# Mutating a minibinder against an IS200-like transposase

The surface this binder covers combines helices with the edge of a β-sheet, offering hydrophobic side chains, exposed backbone and a rim of charged residues. It belongs to our target, a transposase IS200-like protein from the FCB group.

Target sequence: MPASFCHIAVHIIFSTKNRKTWLKKPLAEEMYAYLYGIIINLKGIPISIGGIEDHIHILCLAPKELSMVDFMVKLKANSSKWFREKTKLDFHWQDGYAAFSVSKSNIDDVKDYIEHQADHHHNITVEEEFNALLKKHWDPNKLREKQSV

Starting minibinder, 63 residues: MTLEEYLDRLLREPGLTPEQRRPLRRLKAAVEYAAGRDLSDEEWEEIQEAMREVISLPVFERR

Predicted starting complex, target first:
Amino acid sequence: MPASFCHIAVHIIFSTKNRKTWLKKPLAEEMYAYLYGIIINLKGIPISIGGIEDHIHILCLAPKELSMVDFMVKLKANSSKWFREKTKLDFHWQDGYAAFSVSKSNIDDVKDYIEHQADHHHNITVEEEFNALLKKHWDPNKLREKQSV
Amino acid sequence: MTLEEYLDRLLREPGLTPEQRRPLRRLKAAVEYAAGRDLSDEEWEEIQEAMREVISLPVFERR
Repeated sequence: MPASFCHIAVHIIFSTKNRKTWLKKPLAEEMYAYLYGIIINLKGIPISIGGIEDHIHILCLAPKELSMVDFMVKLKANSSKWFREKTKLDFHWQDGYAAFSVSKSNIDDVKDYIEHQADHHHNITVEEEFNALLKKHWDPNKLREKQSV
Repeated sequence: MTLEEYLDRLLREPGLTPEQRRPLRRLKAAVEYAAGRDLSDEEWEEIQEAMREVISLPVFERR
């Protein structure tokens, strides 16, 4: 069969349940590495994963064989199960996620953004960040600014 | 964590054979080459082939 060519870059954001600060070093980096492994196993191409103690940013090429729903369910379920088994803590992700398409010309900018998350959050909350990203990616005529991830 | 940093982390695993390390090095080189560039269809296919080889490595069987 002919190969399908698919280049769909997405910027994904999701938070710990109730924004609990579970993701401290070095545990955060172990979670990032685990997420890398899940995305690769699902046949996506991860580019950058980062965040601070209460949320995750992922830049990846989405798996071409999964819906976004199936991809996110597997990603969040497998990583939360791993974290609970590793730590014996009652870890959960918050329900929901944000996903924004990323043009080829913006990939490097989003990669840098994700790699500097600690610097970003010296000055803004994750809710402020989400609202700014929502504005940037959607027509804001009827923007709902209170939504959080 | 960038993909490059993740691949370096995997390459530090002490139990990998040279045959297992080669796909990781191939993918890392391809990703570094691709940074900031427009890839041809052939270059894109090469990255996907390297990624498929990486998926089969034992390190992912334990995740």

All structures and effects on binding here are computed, presumably reasonable guesses rather than measurements. Each trial mutates the parent, the best binder so far.

## P to V at position 58

How does P to V at position 58 change binding? It erodes predicted binding. The binder's P58 has no steady target contact, while valine grazes target A33 in a different pose. Proline's rigidity may help shape this loop.

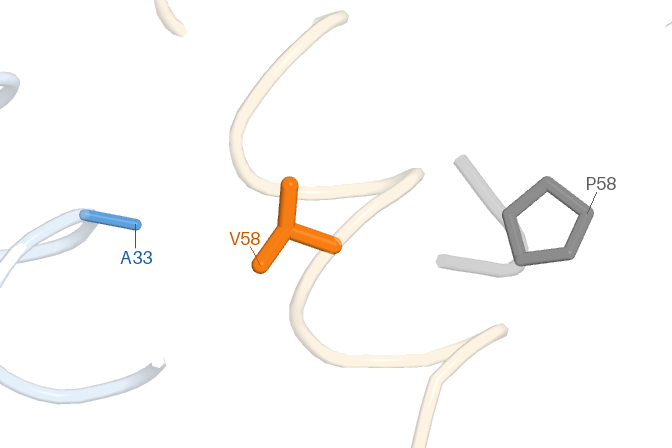
P to V at position 58 near target A33, with the old binder laid onto the new pose, the old side chain gray, the new orange and target residues blue. Dashes in these pictures mark polar contacts in a single prediction; the text goes by what most predictions agree on, which may be fewer bonds.

## M to I at position 1, D to N at position 38

How should this pair rank against the parent? Below it, in predicted binding. The binder's M1 lies against target E29, Y32, A33 and Y36, whereas loop residue D38 has no steady partner. The variant cannot be placed reliably, so blaming the loss of methionine is only an inference.

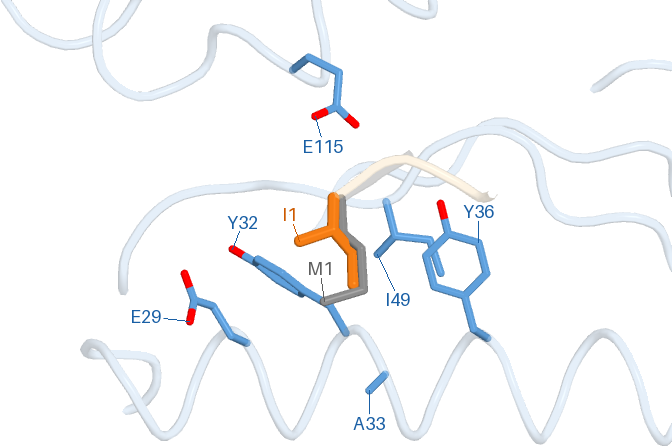
M to I at position 1, with target E29, Y32, A33, Y36, I49 and E115.

## Q to E at position 48, V to L at position 59

Do these mutations give better affinity than the parent has? Yes, better predicted affinity, and both are carried forward. In the binder's third helix, Q48 only brushes the target, while E48 rests on target I45 and forms a salt bridge with K64. Neither residue at loop position 59 makes steady contact, so the charge pair is the likelier cause, though it is not isolated.

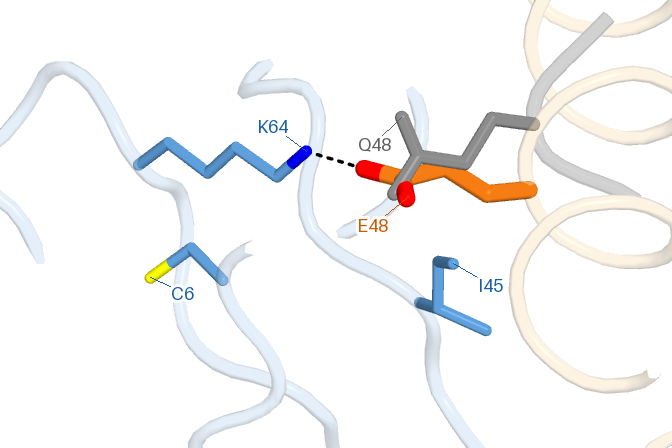
Q to E at position 48, with target C6, I45 and K64.

## L to Y at position 3

Might tyrosine at position 3 bind more poorly? Yes, poorer binding is expected. L3 opens the binder's first helix, lying against target Y36 and I47. Tyrosine keeps the backbone hydrogen bonds to both and also reaches target I40 and P46. Perhaps its hydroxyl is costly to bury in this hydrophobic patch.

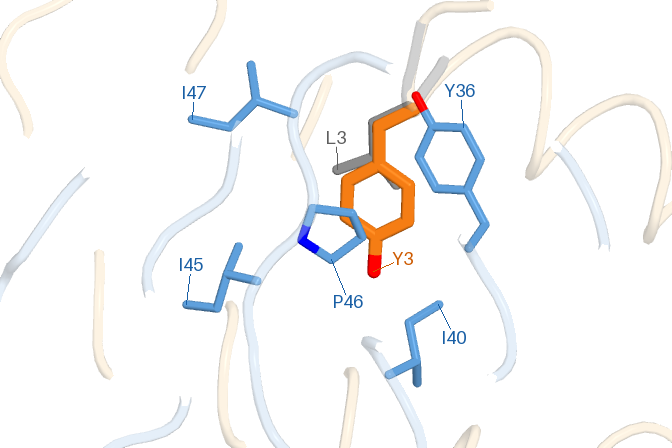
L to Y at position 3, with target Y36, I40, I45, P46 and I47.

## L to Y at position 3, F to E at position 60

Would swapping the parent for this pair improve our hit? No, a large setback is predicted, with no dependable pose. Besides the tyrosine, a charge replaces the binder's F60, a loop residue that covers target G37 and I40. Both hydrophobic contacts may suffer.

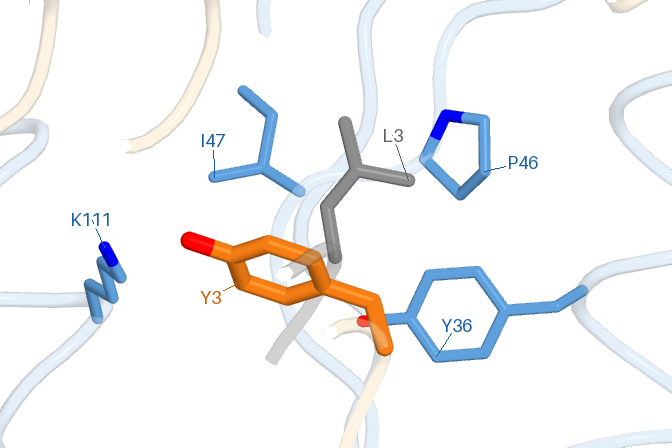
L to Y at position 3, laid onto the earlier design's pose, with target Y36, P46, I47 and K111.

## G to S at position 36, E to D at position 48

What do these mutations do to binding? They weaken it in the prediction. The binder's G36 skims target D108, and serine finds no steady partner. Aspartate at 48 keeps the charge but hardly reaches target I45 and K64. Length probably matters, although the serine may share the blame.

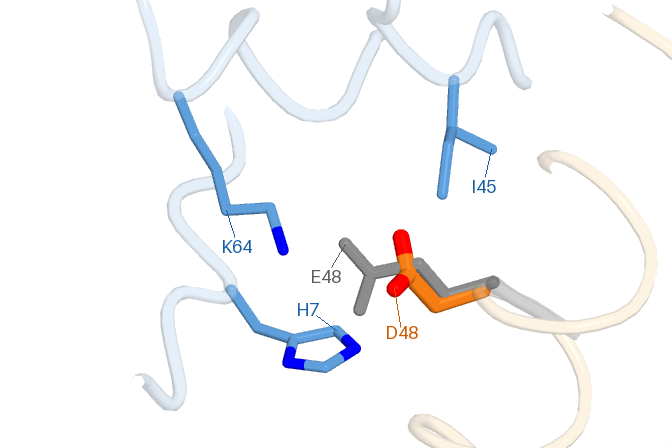
E to D at position 48, with target H7, I45 and K64.

## M to V at position 1, D to L at position 41

Where does this pair rank against the parent? Far below it, in modelled binding. Valine keeps the backbone hydrogen bond to target I49 but loses methionine's packing with target E29, Y32 and A33, presumably because it is shorter. Leucine at 41 still meets target F5 but cannot form the salt bridge to K104. Either loss could contribute.

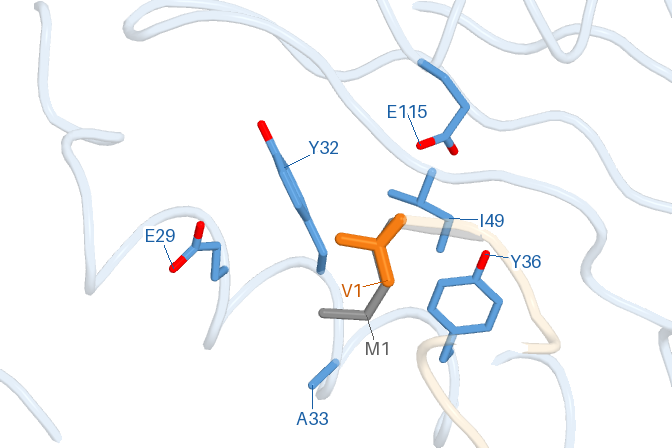
M to V at position 1, with target E29, Y32, A33, Y36, I49 and E115.

## P to V at position 58

Does valine at position 58 give the present parent better affinity? No, poorer affinity is predicted. Where proline has no steady contact, valine grazes target N41, but the binder's I55 loses that same residue and its F60 leaves target I40. This again suggests that proline positions its neighbours.

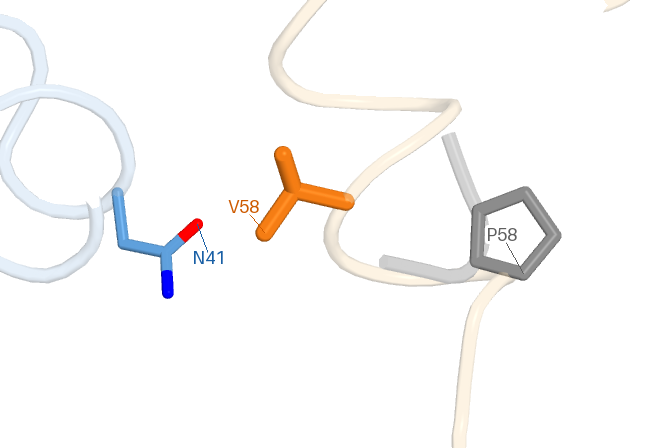
P to V at position 58 near target N41, with the old binder laid onto the new pose.

## I to S at position 55

Might serine at position 55 bind more poorly? No, it is predicted to bind better, and it joins the parent. In the binder's third helix, I55 touches target I40, N41 and K43, whereas serine keeps only I40. The contacts do not explain the gain, though a small polar residue may suit this partly polar edge.

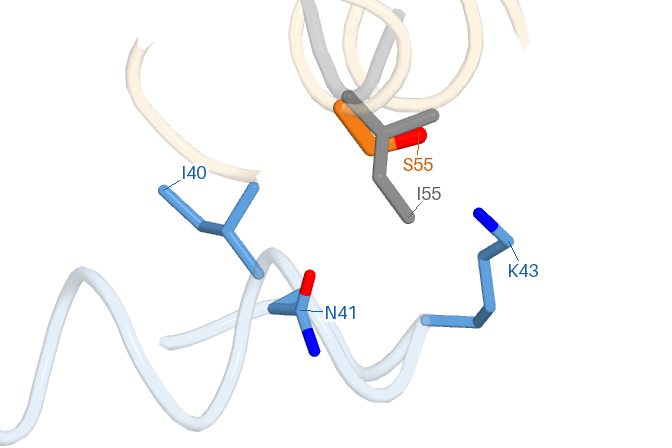
I to S at position 55, with target I40, N41 and K43.

## E to V at position 48

Would valine at position 48 improve our hit? No, it is a predicted setback. Valine preserves packing with target I45 but gives up the salt bridge to K64. Taken with glutamine and aspartate, this suggests that the position needs both negative charge and reach.

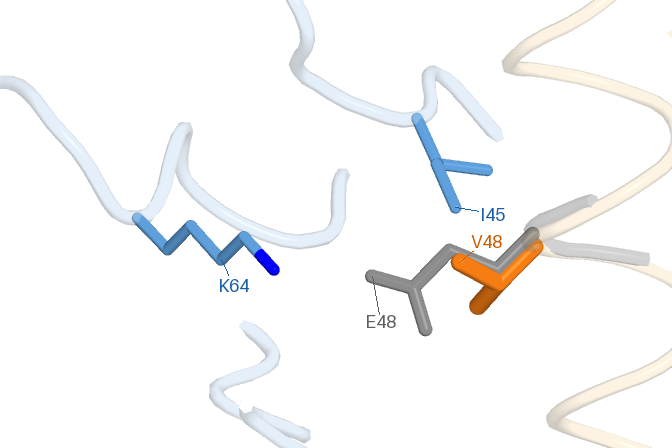
E to V at position 48, with target I45 and K64.

## L to Y at position 3, P to V at position 58

How does this combination change binding? It sharply erodes predicted binding. The binder gives up both the leucine lying on target Y36 and I47 and its loop proline. No trustworthy pose emerges to show new contacts, but each mutation is unfavorable alone.

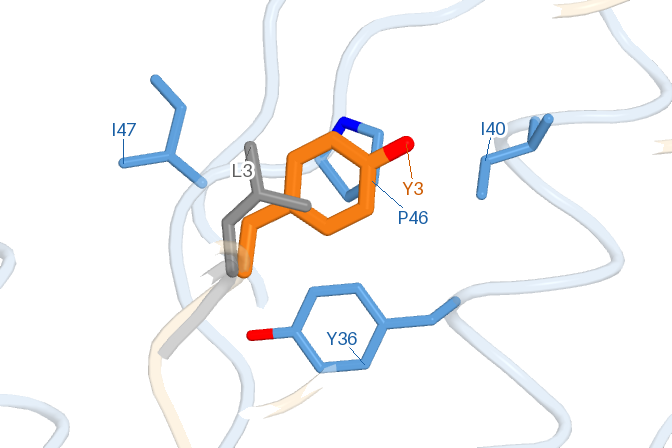
L to Y at position 3, with target Y36, I40, P46 and I47.

## R to Y at position 9, M to Q at position 51

How should we rank this pair? Far below the parent, by prediction. Tyrosine at 9 touches target A33, as arginine does. The binder's M51 spans target I40 and I45, while glutamine keeps I45, loses I40 and hydrogen-bonds to the target's G44 backbone. A polar amide plausibly suits these isoleucines poorly, though position 9 may contribute.

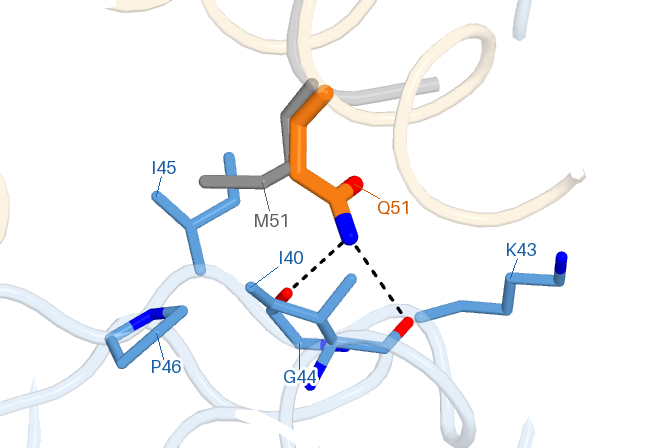
M to Q at position 51, with target I40, K43, G44, I45 and P46.

## R to Q at position 37, D to P at position 41

Do these mutations raise affinity? No, computed affinity is about equal, and the parent stays. Glutamine loses arginine's faint contact with target D108. Proline loses aspartate's salt bridge to target K104 and only skims F5, so that bridge appears dispensable.

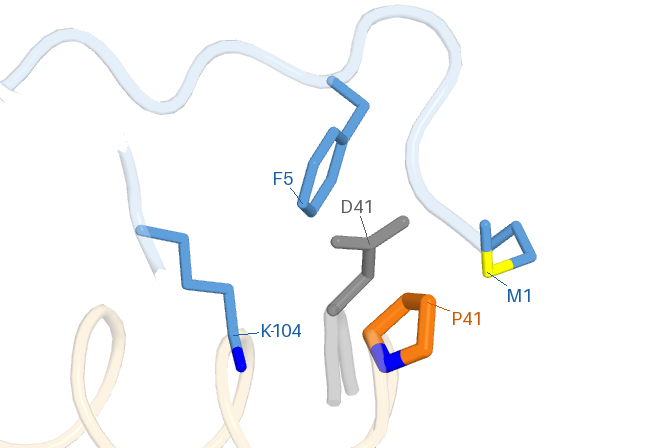
D to P at position 41, with target M1, F5 and K104.

## R to D at position 9, F to E at position 60

Might this pair bind more poorly? Yes, much poorer binding is expected. The binder's R9 rests on target A33 and its F60 on target G37 and I40, yet neither replacement holds a steady contact. Carboxylates seem ill suited to this nonpolar helix face, though we cannot divide the cost between them.

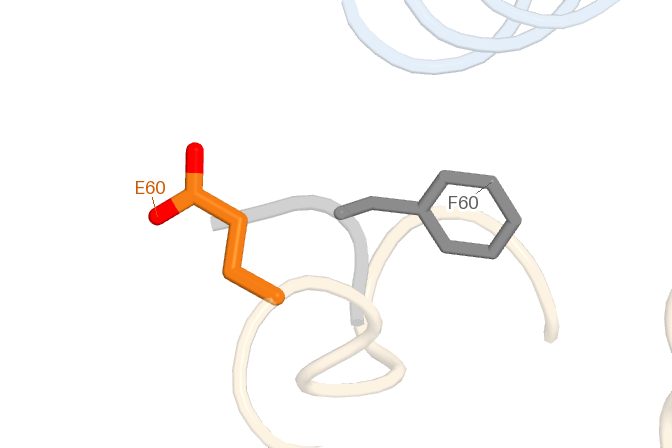
F to E at position 60, with the old binder laid onto the new pose and no target residue close enough to draw.

## L to Y at position 3

Would tyrosine at position 3 improve the parent that now carries S55? No, the predicted setback is large. Tyrosine again adds target I40 and P46 to leucine's contacts, while the binder's M1, D41 and E48 lose contacts with target A33, K104 and I45, respectively. Touching more residues locally need not mean a better fit.

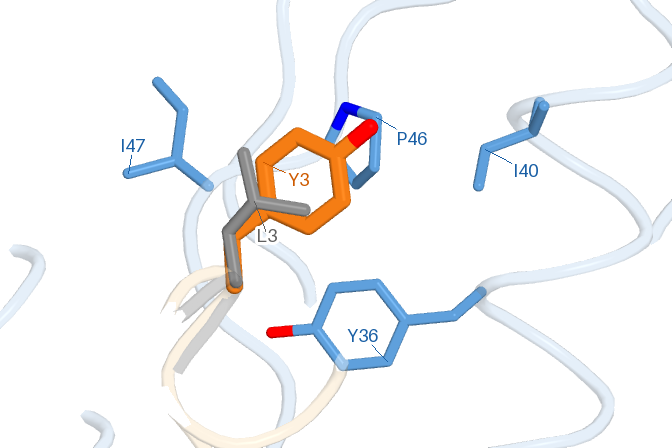
L to Y at position 3, with target Y36, I40, P46 and I47.

## W to F at position 44, S to I at position 55

What does this pair do to binding? It greatly weakens it in the model. The binder's W44 hydrogen-bonds to target H7 and lies against H7, L61 and I107. Phenylalanine gains target F5 but loses I107 and, lacking a ring nitrogen, the hydrogen bond. Isoleucine at 55 regains target N41 and K43 but undoes a favorable mutation, so both changes may cost.

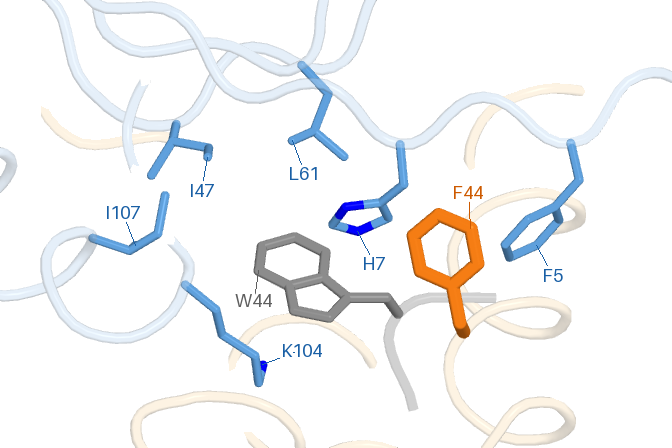
W to F at position 44, with target F5, H7, I47, L61, K104 and I107.

## L to F at position 3, G to Y at position 36

Where does this pair stand against the parent? Above it in predicted binding, and both mutations are kept. Phenylalanine adds target I40 and P46 to leucine's contacts, as tyrosine does, but without a hydroxyl. Where the binder's G36 only skims target D108, its new tyrosine covers target I47, I107 and D108 and adds a backbone hydrogen bond to D108.

The three contacts lost in the latest tyrosine trial at position 3 are lost here too, so they alone cannot explain that result. The gain could come from either new ring or both.

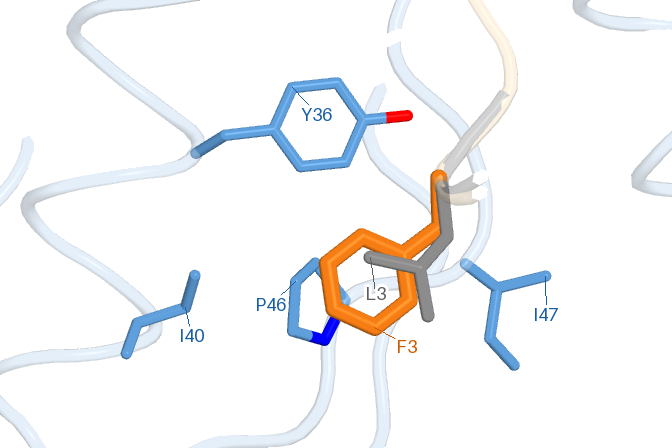
L to F at position 3, with target Y36, I40, P46 and I47.

## M to N at position 51

Does asparagine at position 51 give better affinity? No, far poorer affinity is predicted, and the pose changes. Asparagine keeps target I40 but loses I45, hydrogen-bonding instead to target N41 and the G37 backbone. As with glutamine, polar bonds apparently cannot replace a side chain that spans both isoleucines.

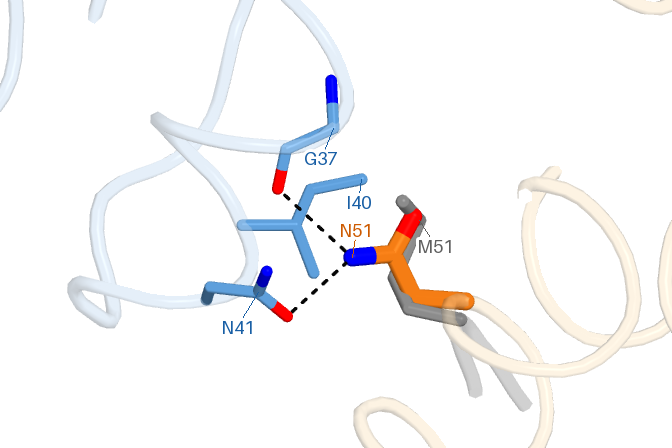
M to N at position 51 near target G37, I40 and N41, with the old binder laid onto the new pose.

## What this target wants

The best design carries L to F at position 3, G to Y at 36, Q to E at 48, I to S at 55 and V to L at 59. It is predicted to bind far better than the start, with a confidently modelled interface.

Final sequence: MTFEEYLDRLLREPGLTPEQRRPLRRLKAAVEYAAYRDLSDEEWEEIEEAMREVSSLPLFERR

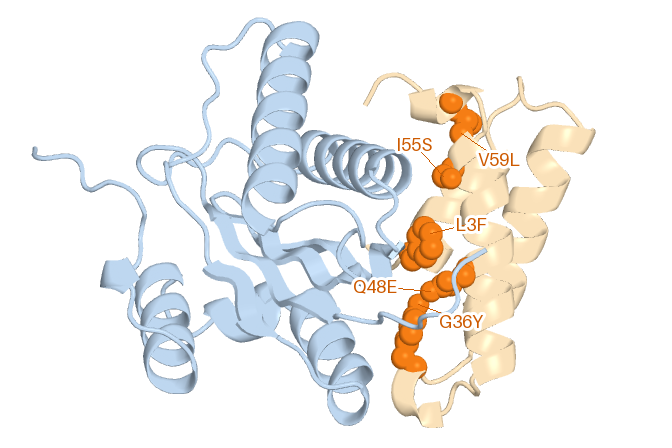
The whole final complex, with the target pale blue, the binder pale orange and side chains that differ from the start as orange spheres.

The predictions favor hydrophobic cover for target Y36, I40, I45 and I47, supplied by the binder's long M1 and M51 and aromatic F3 and F60. Around these, they favor tryptophan at 44 against target H7 and L61, tyrosine at 36 against target I107 and D108, glutamate at 48 reaching target K64, a small serine at 55 and proline at 58. Single mutations support the choices at 48, 51, 55 and 58, while the others rest on paired changes.

They disfavor tyrosine at 3, valine at 58, polar amides at 51, and shorter or uncharged residues at 48. With less certainty, they also argue against β-branched residues at 1, a smaller ring at 44, and acidic side chains at 9 and 60.